# Nanobody design against an Acb2/Tad1 hairpin domain protein

A phenylalanine near the end of a helix stands out among the many charged side chains of this largely helical site. The target is an Acb2/Tad1 hairpin domain-containing protein from Pseudomonadota, possibly just one domain of it. Every structure and outcome here is computed, and none rests on a binding measurement.

Target sequence: MKEQHAKIKGYRDLSADEIALMNEGKDLAQKVGEFVGKLEAAEFAKSNLEVPDKRWLAIGKTDLQKGFMAVIRSIAKPTTF

Starting nanobody: QVQLVESGGGLVQPGGRLRLSCAASGFNLKYVYFQWYRQSPGTERELVAAISGSDGSTDYGDSVKGRFTISRDNAKTTVYLEMNSLKPEDTATYYCSAQGLLDRYWGRGTQVTVSS

Modelled complex:
Amino acid sequence: MKEQHAKIKGYRDLSADEIALMNEGKDLAQKVGEFVGKLEAAEFAKSNLEVPDKRWLAIGKTDLQKGFMAVIRSIAKPTTF
Amino acid sequence: QVQLVESGGGLVQPGGRLRLSCAASGFNLKYVYFQWYRQSPGTERELVAAISGSDGSTDYGDSVKGRFTISRDNAKTTVYLEMNSLKPEDTATYYCSAQGLLDRYWGRGTQVTVSS
Repeated sequence: MKEQHAKIKGYRDLSADEIALMNEGKDLAQKVGEFVGKLEAAEFAKSNLEVPDKRWLAIGKTDLQKGFMAVIRSIAKPTTF
Repeated sequence: QVQLVESGGGLVQPGGRLRLSCAASGFNLKYVYFQWYRQSPGTERELVAAISGSDGSTDYGDSVKGRFTISRDNAKTTVYLEMNSLKPEDTATYYCSAQGLLDRYWGRGTQVTVSS
């Protein structure tokens, strides 16, 4: 059986300050997600004359998700690929 | 553990009222975008109402605008849907949803039936 590297799973113990920074990043991501969610909801709920372009919104959402995941991960300084 | 639990559904006559509740637990709710969706058999889920966790701004589907009100009680971490002037067309399973950029969560749903 191939041993997972069970002793270390790509992360080290985090300090209280590092945990606080990661939580701050997650809070910011939640706020961005709130905005994206409002734009996604516009096609169902609003009487606006314009609905956001779905293709650009999907591209933007994906890029924001990837960006936030990378930035938050950078605080943890993972030790594996 | 993140959970959303809906309650308050039931059987009501046309013109009646119901108040749905969605109790949220297990995550930071500060910036969560809360939504109520509904679904009738054979249809896709339809957005009913939404409320911003950060500023309390609301959105409503055209079919419920003026009849339904979404609200949030931050102290109890609960989202409400006040449903007035109910019509048979409002019959559906109602779902609470919490959406962030990285995650989306759904409750199990509560049944609302409007029938004479």

Numbering runs sequentially along each chain, without an antibody scheme. Swaps are always in the nanobody, and each variant is built on and compared with the incumbent, the best design so far. The starting design has no reliably predicted placement on the target.

## 1. N28S, Y31W, Y33A and L101Q

Swapping N28S, Y31W and Y33A in CDR1 and L101Q in CDR3 gives a variant that ranks worse. Neither it nor the starting design docks convincingly, so contacts cannot explain the difference.

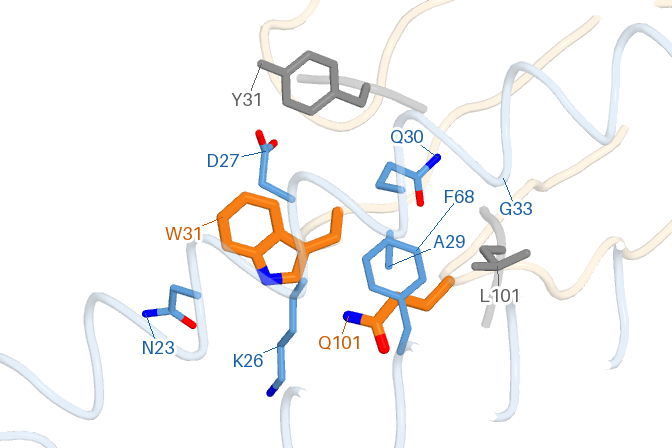
L101Q and Y31W near target Asp27, Gln30 and Phe68, with old side chains gray, new ones orange and target residues blue. Dashes in these pictures mark polar contacts in a single prediction; a bond that most other predictions lack is treated as absent in the text.

## 2. Y31R and L102F

With Y31R in CDR1 and L102F in CDR3, the design ranks far better and becomes the incumbent. A well-defined complex appears: Arg31 forms a salt bridge with target Asp27 and rests against Gln30, while Phe102 lies on target Gln65 and Met69. Opposite charges and a ring against methionine are both plausible matches, but this variant cannot separate their contributions.

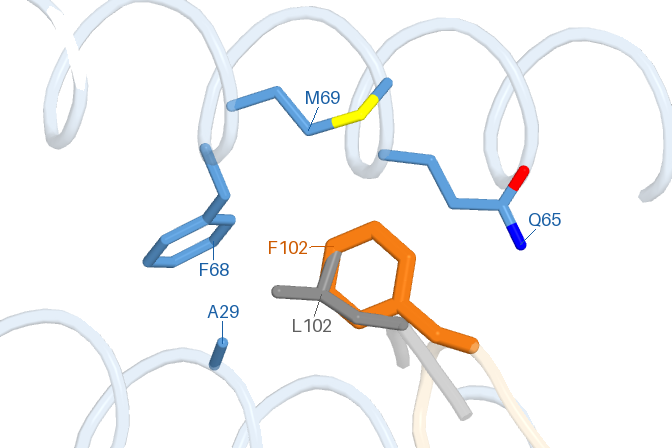
L102F beside target Gln65, Phe68 and Met69.

## 3. F102I

F102I ranks far worse. The incumbent's ring covers target Gln65 and Met69, whereas isoleucine leaves the whole placement uncertain. Hydrophobicity alone seems insufficient here, perhaps because a short, branched side chain lacks the ring's reach and flat face.

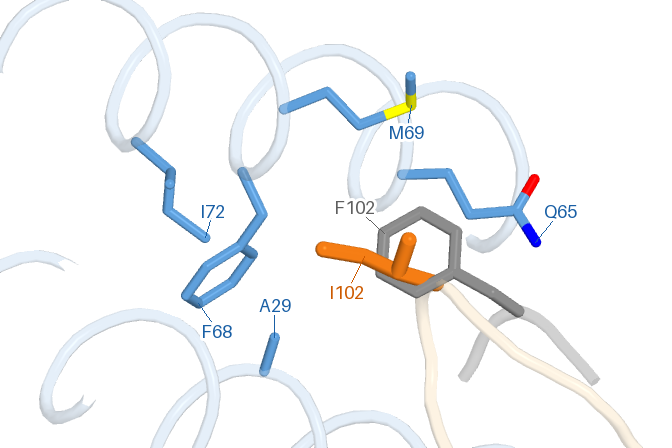
F102I beside target Gln65, Phe68 and Met69.

## 4. K30H, R31T, Y33W and S54R

The combination of K30H, R31T and Y33W in CDR1 with S54R in CDR2 ranks far worse. In the incumbent, Lys30 only grazes target Glu34, but Arg31 pairs with Asp27, Tyr33 lies across Glu34, Gly37 and Lys38, and Ser54 hydrogen-bonds to Glu34. The variant has no dependable docking, and no single swap can be blamed.

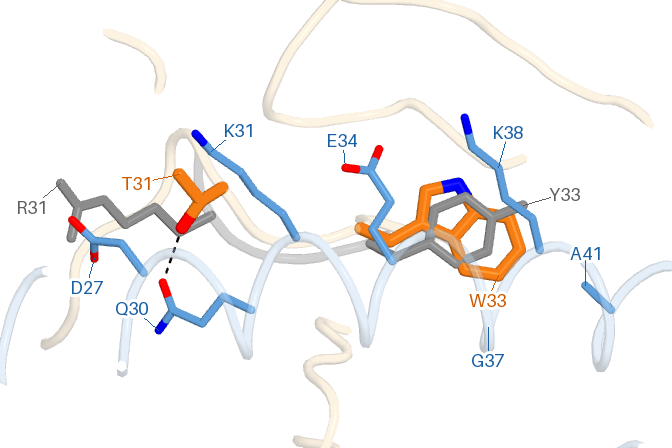
Y33W and R31T near target Asp27, Gln30, Glu34 and Lys38.

## 5. G53R, S54R, S57R and Q99E

G53R, S54R and S57R in CDR2, together with Q99E in CDR3, rank far worse and leave the complex unresolved. The incumbent's Gly53 and Ser54 hydrogen-bond to target Glu34, Ser57 skims Lys38, and Gln99 hydrogen-bonds to Glu40. Arginines may crowd the close approach to Glu34, and Glu99 could repel Glu40.

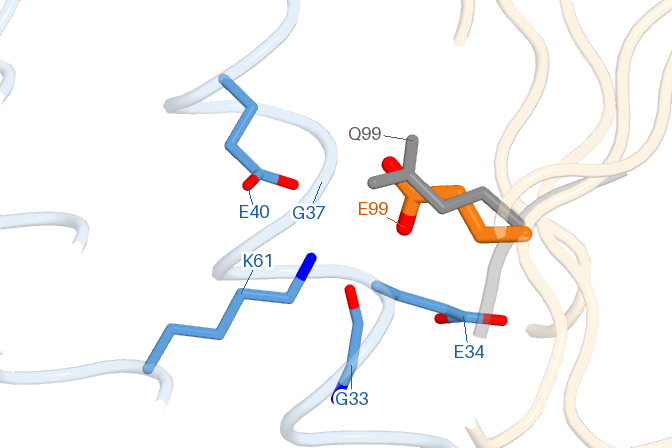
Q99E near target Glu40 and Lys61, with the variant overlaid on the earlier design's pose.

## 6. Y33G and F102L

Pairing Y33G with F102L ranks far worse. The swaps remove the rings that lie on target Glu34, Gly37 and Lys38 and on Gln65 and Met69, and no trustworthy placement remains. This fits a need for phenylalanine at 102, though losing Tyr33 may also contribute.

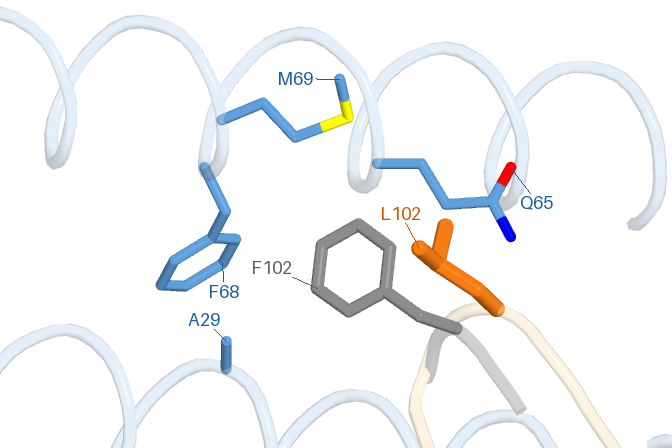
F102L beside target Gln65, Phe68 and Met69.

## 7. L101R

On its own, L101R ranks far worse. Leu101 of CDR3 nestles among target Ala29, Val32, Gly33, Gln65 and Phe68, with a backbone hydrogen bond to Gln65. With arginine the model no longer settles on a complex, probably because this mostly nonpolar patch accommodates a long, charged side chain poorly.

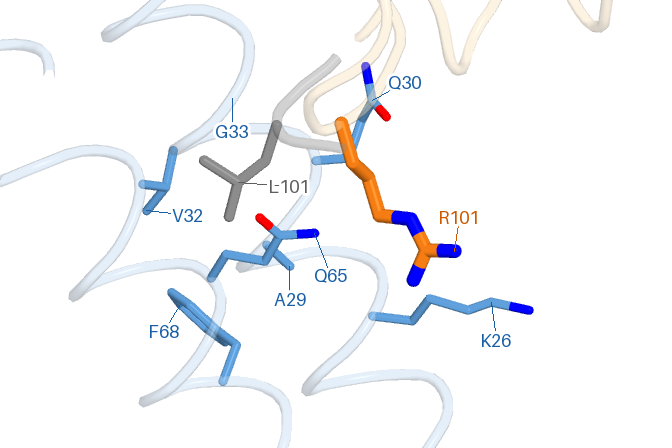
L101R among target Ala29, Val32, Gly33, Gln65 and Phe68.

## 8. S52Y

The CDR2 swap S52Y ranks better and is carried forward. Serine's hydrogen bond to target Glu34 gives way to a ring lying against Glu34 and Lys38, and Ser54 gains contact with Gln30.

The broader packing apparently outweighs several costs. Arg31 loses target Asp27 and Gln30, Tyr33 loses Gly37, and the nanobody's Asp55 comes close to the similarly charged Glu34.

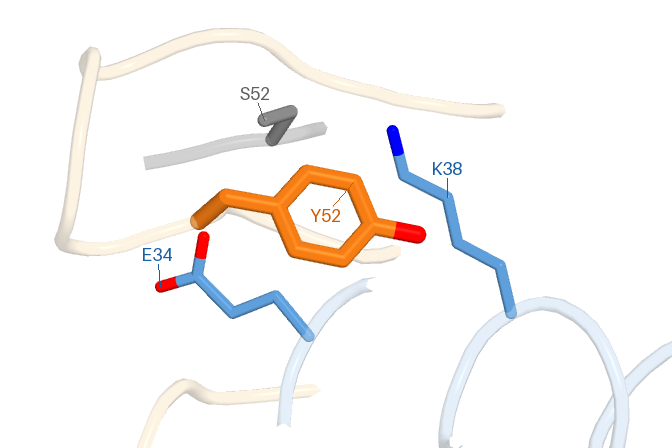
S52Y beside target Glu34 and Lys38.

## 9. G100D

G100D in CDR3 ranks about level, so the incumbent stays. Gly100 brushes target Gly33, while aspartate finds no lasting partner. Elsewhere, Arg31 regains its salt bridge to target Asp27, touches Lys26 and hydrogen-bonds to Gln30, but Gln99 loses Glu40 and Leu101 loses Phe68. These changes may cancel.

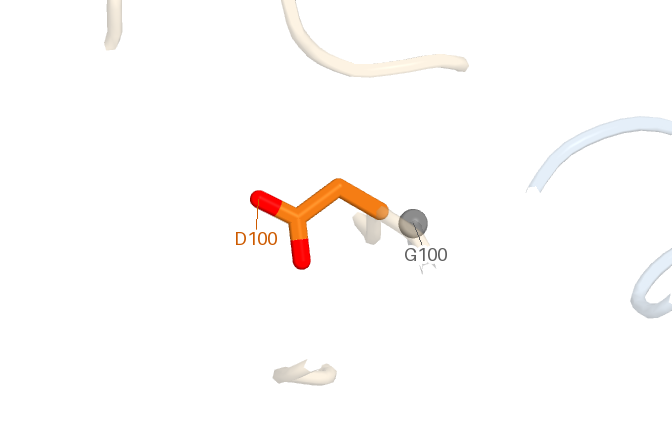
G100D, with no target residue near enough to draw.

## 10. N28T, L29I, Q99A and G100D

A variant combining N28T and L29I in CDR1 with Q99A and G100D in CDR3 ranks better, and all four swaps enter the incumbent. None of the new side chains holds a steady target contact. Asn28 had none either, while Gln99's hydrogen bond to target Glu40 disappears, as do the light touches of Leu29 on Gln30 and Gly100 on Gly33.

Arg31, however, now lies against target Lys26 and Asp27 with its salt bridge restored. The benefit may come through loop shape. G100D alone restored that bridge without improving the ranking, so the bridge is not a full explanation.

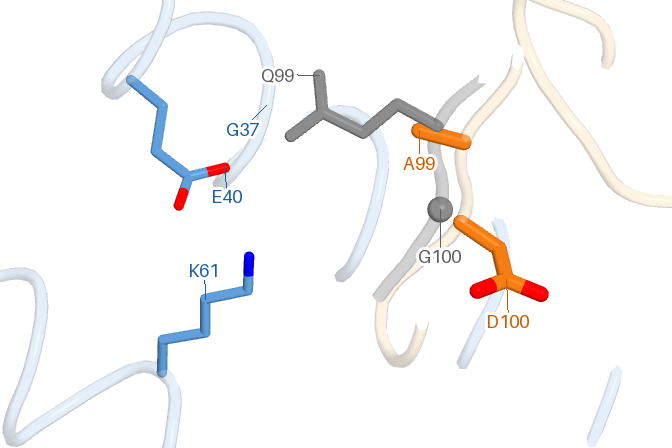
Q99A and G100D near target Gly37, Glu40 and Lys61.

## 11. Y33I

Y33I ranks worse. Both tyrosine and isoleucine sit against target Glu34, so the contacts do not explain the drop. The ring may fill the space better or help support the neighboring loops.

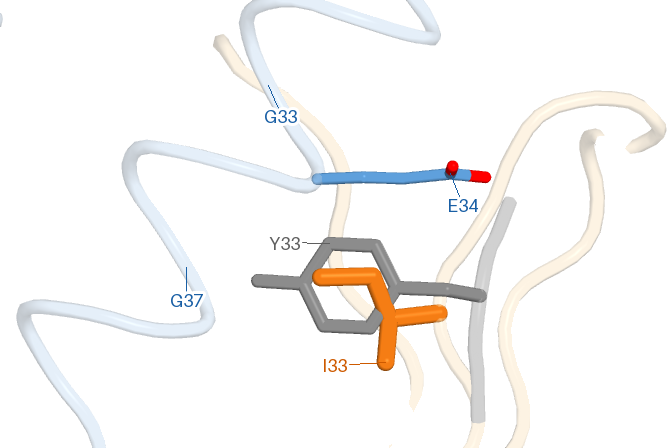
Y33I beside target Gly33, Glu34 and Gly37.

## 12. R31T, Y33N, Q35D and L101I

Together, R31T, Y33N and Q35D in CDR1 and L101I in CDR3 rank far worse, with no credible docking. They replace Arg31 at target Asp27, Tyr33 on Glu34, Gln35 lightly touching Gly37 and Ala41, and Leu101 against Gly33, Leu64 and Gln65. With so much altered, the effect of the conservative L101I swap is unknown.

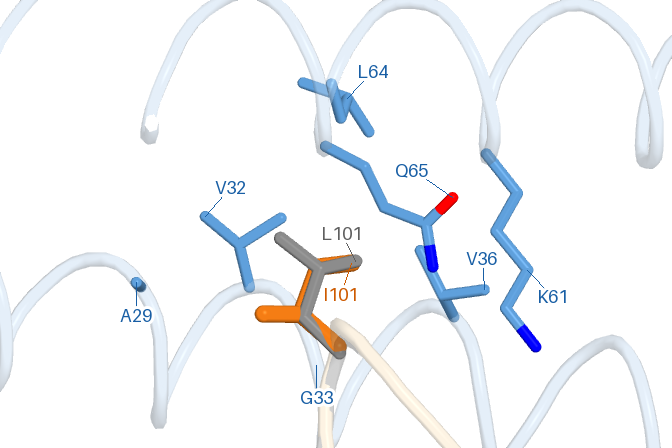
L101I among target Val32, Gly33, Leu64 and Gln65.

## 13. G53T and S57E

G53T and S57E in CDR2 leave the ranking essentially unchanged and are not kept. Thr53 preserves glycine's hydrogen bond to target Glu34, which runs through the backbone. Ser57 only skims target Lys38, and Glu57 makes no steady contact despite its complementary charge.

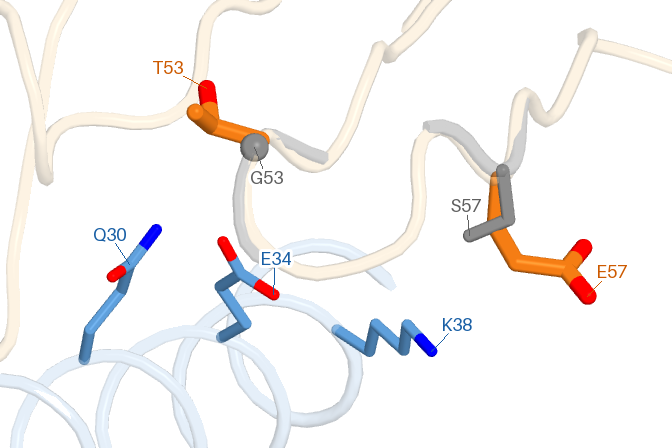
G53T and S57E near target Gln30, Glu34 and Lys38.

## 14. Y52S

The reversion Y52S ranks far worse. Serine recovers its hydrogen bond to target Glu34, Tyr33 regains Gly37 and Lys38, and Asp55 no longer crowds Glu34. Yet the ring's packing on Glu34 and Lys38 is gone, and Arg31 loses packing on Lys26 and Asp27. Aromatic coverage again appears more valuable than serine's bond.

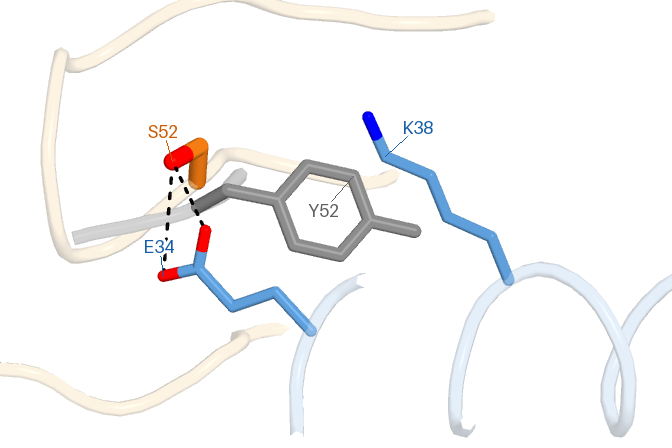
Y52S beside target Glu34 and Lys38.

## 15. R104V

R104V in CDR3 ranks about the same, and the incumbent stands. Arginine only brushes target Glu40, and valine has no steady contact. A nearby opposite charge seems to offer little unless the side chains actually pair.

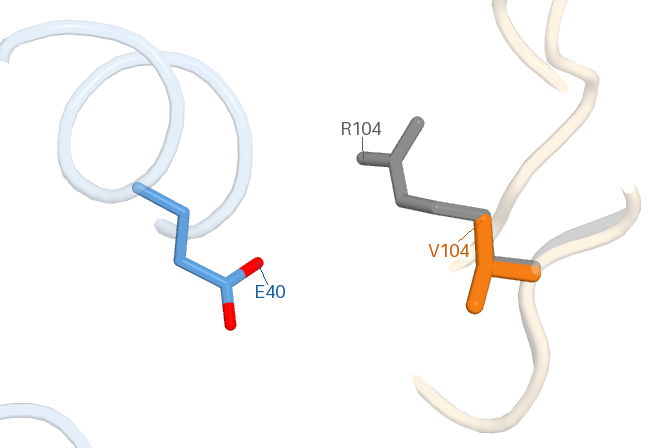
R104V near target Glu40.

## 16. Y52K and S54P

With Y52K and S54P, the design ranks far worse and its placement becomes uncertain. Lysine replaces the ring on target Glu34 and Lys38 and might repel the latter. Proline lacks the backbone NH and hydroxyl that let Ser54 donate hydrogen bonds to Glu34. Either swap could be responsible.

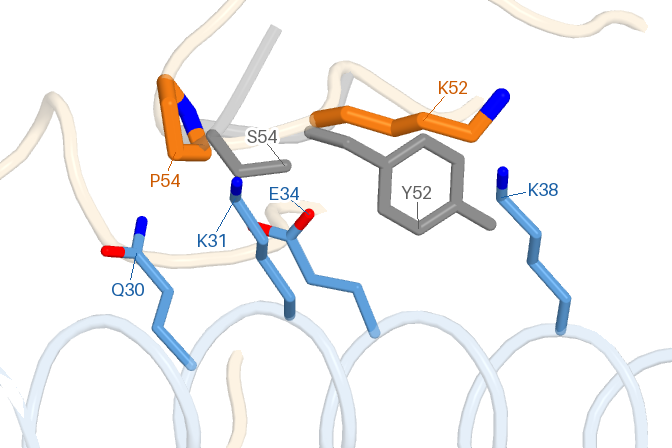
Y52K and S54P near target Gln30, Glu34 and Lys38, with the variant overlaid on the earlier design's pose.

## 17. Y52R and F102N

Y52R plus F102N ranks far worse. Arg52 still lies on target Glu34 but brings positive charge close to Lys38, while Asn102 only grazes Gln65 and leaves Met69 behind. Arg31 also loses packing on target Lys26 and Asp27.

Lys30 gains a backbone hydrogen bond to target Gln30, Tyr33 regains Gly37 and Lys38, and Asp55 no longer crowds Glu34. These gains apparently fall short of replacing the rings.

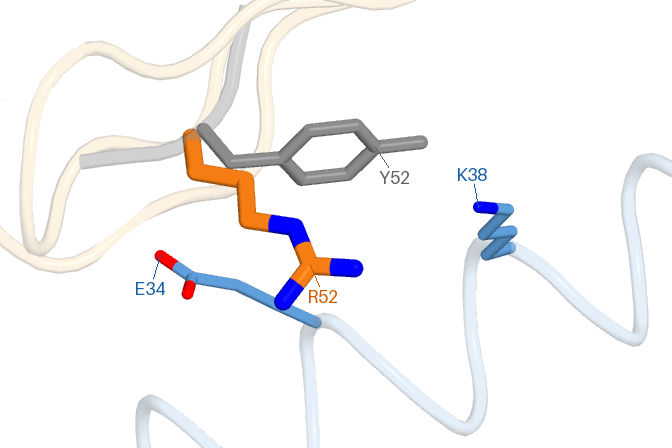
Y52R beside target Glu34 and Lys38.

## What the predictions favor on this target

The best design is variant 10, which ranks far better than the start and has a confidently predicted interface. It carries N28T, L29I, Y31R, S52Y, Q99A, G100D and L102F.

Final nanobody: QVQLVESGGGLVQPGGRLRLSCAASGFTIKRVYFQWYRQSPGTERELVAAIYGSDGSTDYGDSVKGRFTISRDNAKTTVYLEMNSLKPEDTATYYCSAADLFDRYWGRGTQVTVSS

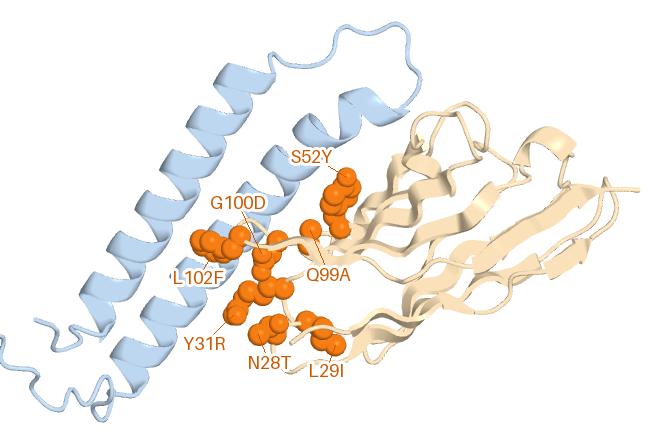
The whole final complex, with the target pale blue, the nanobody pale orange and side chains that differ from the start as orange spheres.

In CDR3, the predictions favor nonpolar Leu101 against target Gly33, Leu64 and Gln65, and aromatic Phe102 on Gln65 and Met69. Around target Glu34, they favor the rings of Tyr33 and Tyr52, with Tyr52 also covering Lys38, and hydrogen bonds from the backbone at 53 and from Ser54. Arg31 suits target Asp27, although its contribution is never isolated.

The framework also takes part in the modelled interface, though no variant tests it. Tyr37, Arg45 and Leu47 surround target Phe44, Leu47 hydrogen-bonds to it backbone to backbone, and Glu46 forms a salt bridge with target Lys46.

The predictions argue against arginine at 101 and against giving up the rings at 33, 52 or 102. Less directly, they discourage positive charge at 52 and arginine or proline at 54. Positions 57, 100 and 104 tolerate some change, but opposite charges there or nearby are no guarantee of stronger predicted binding.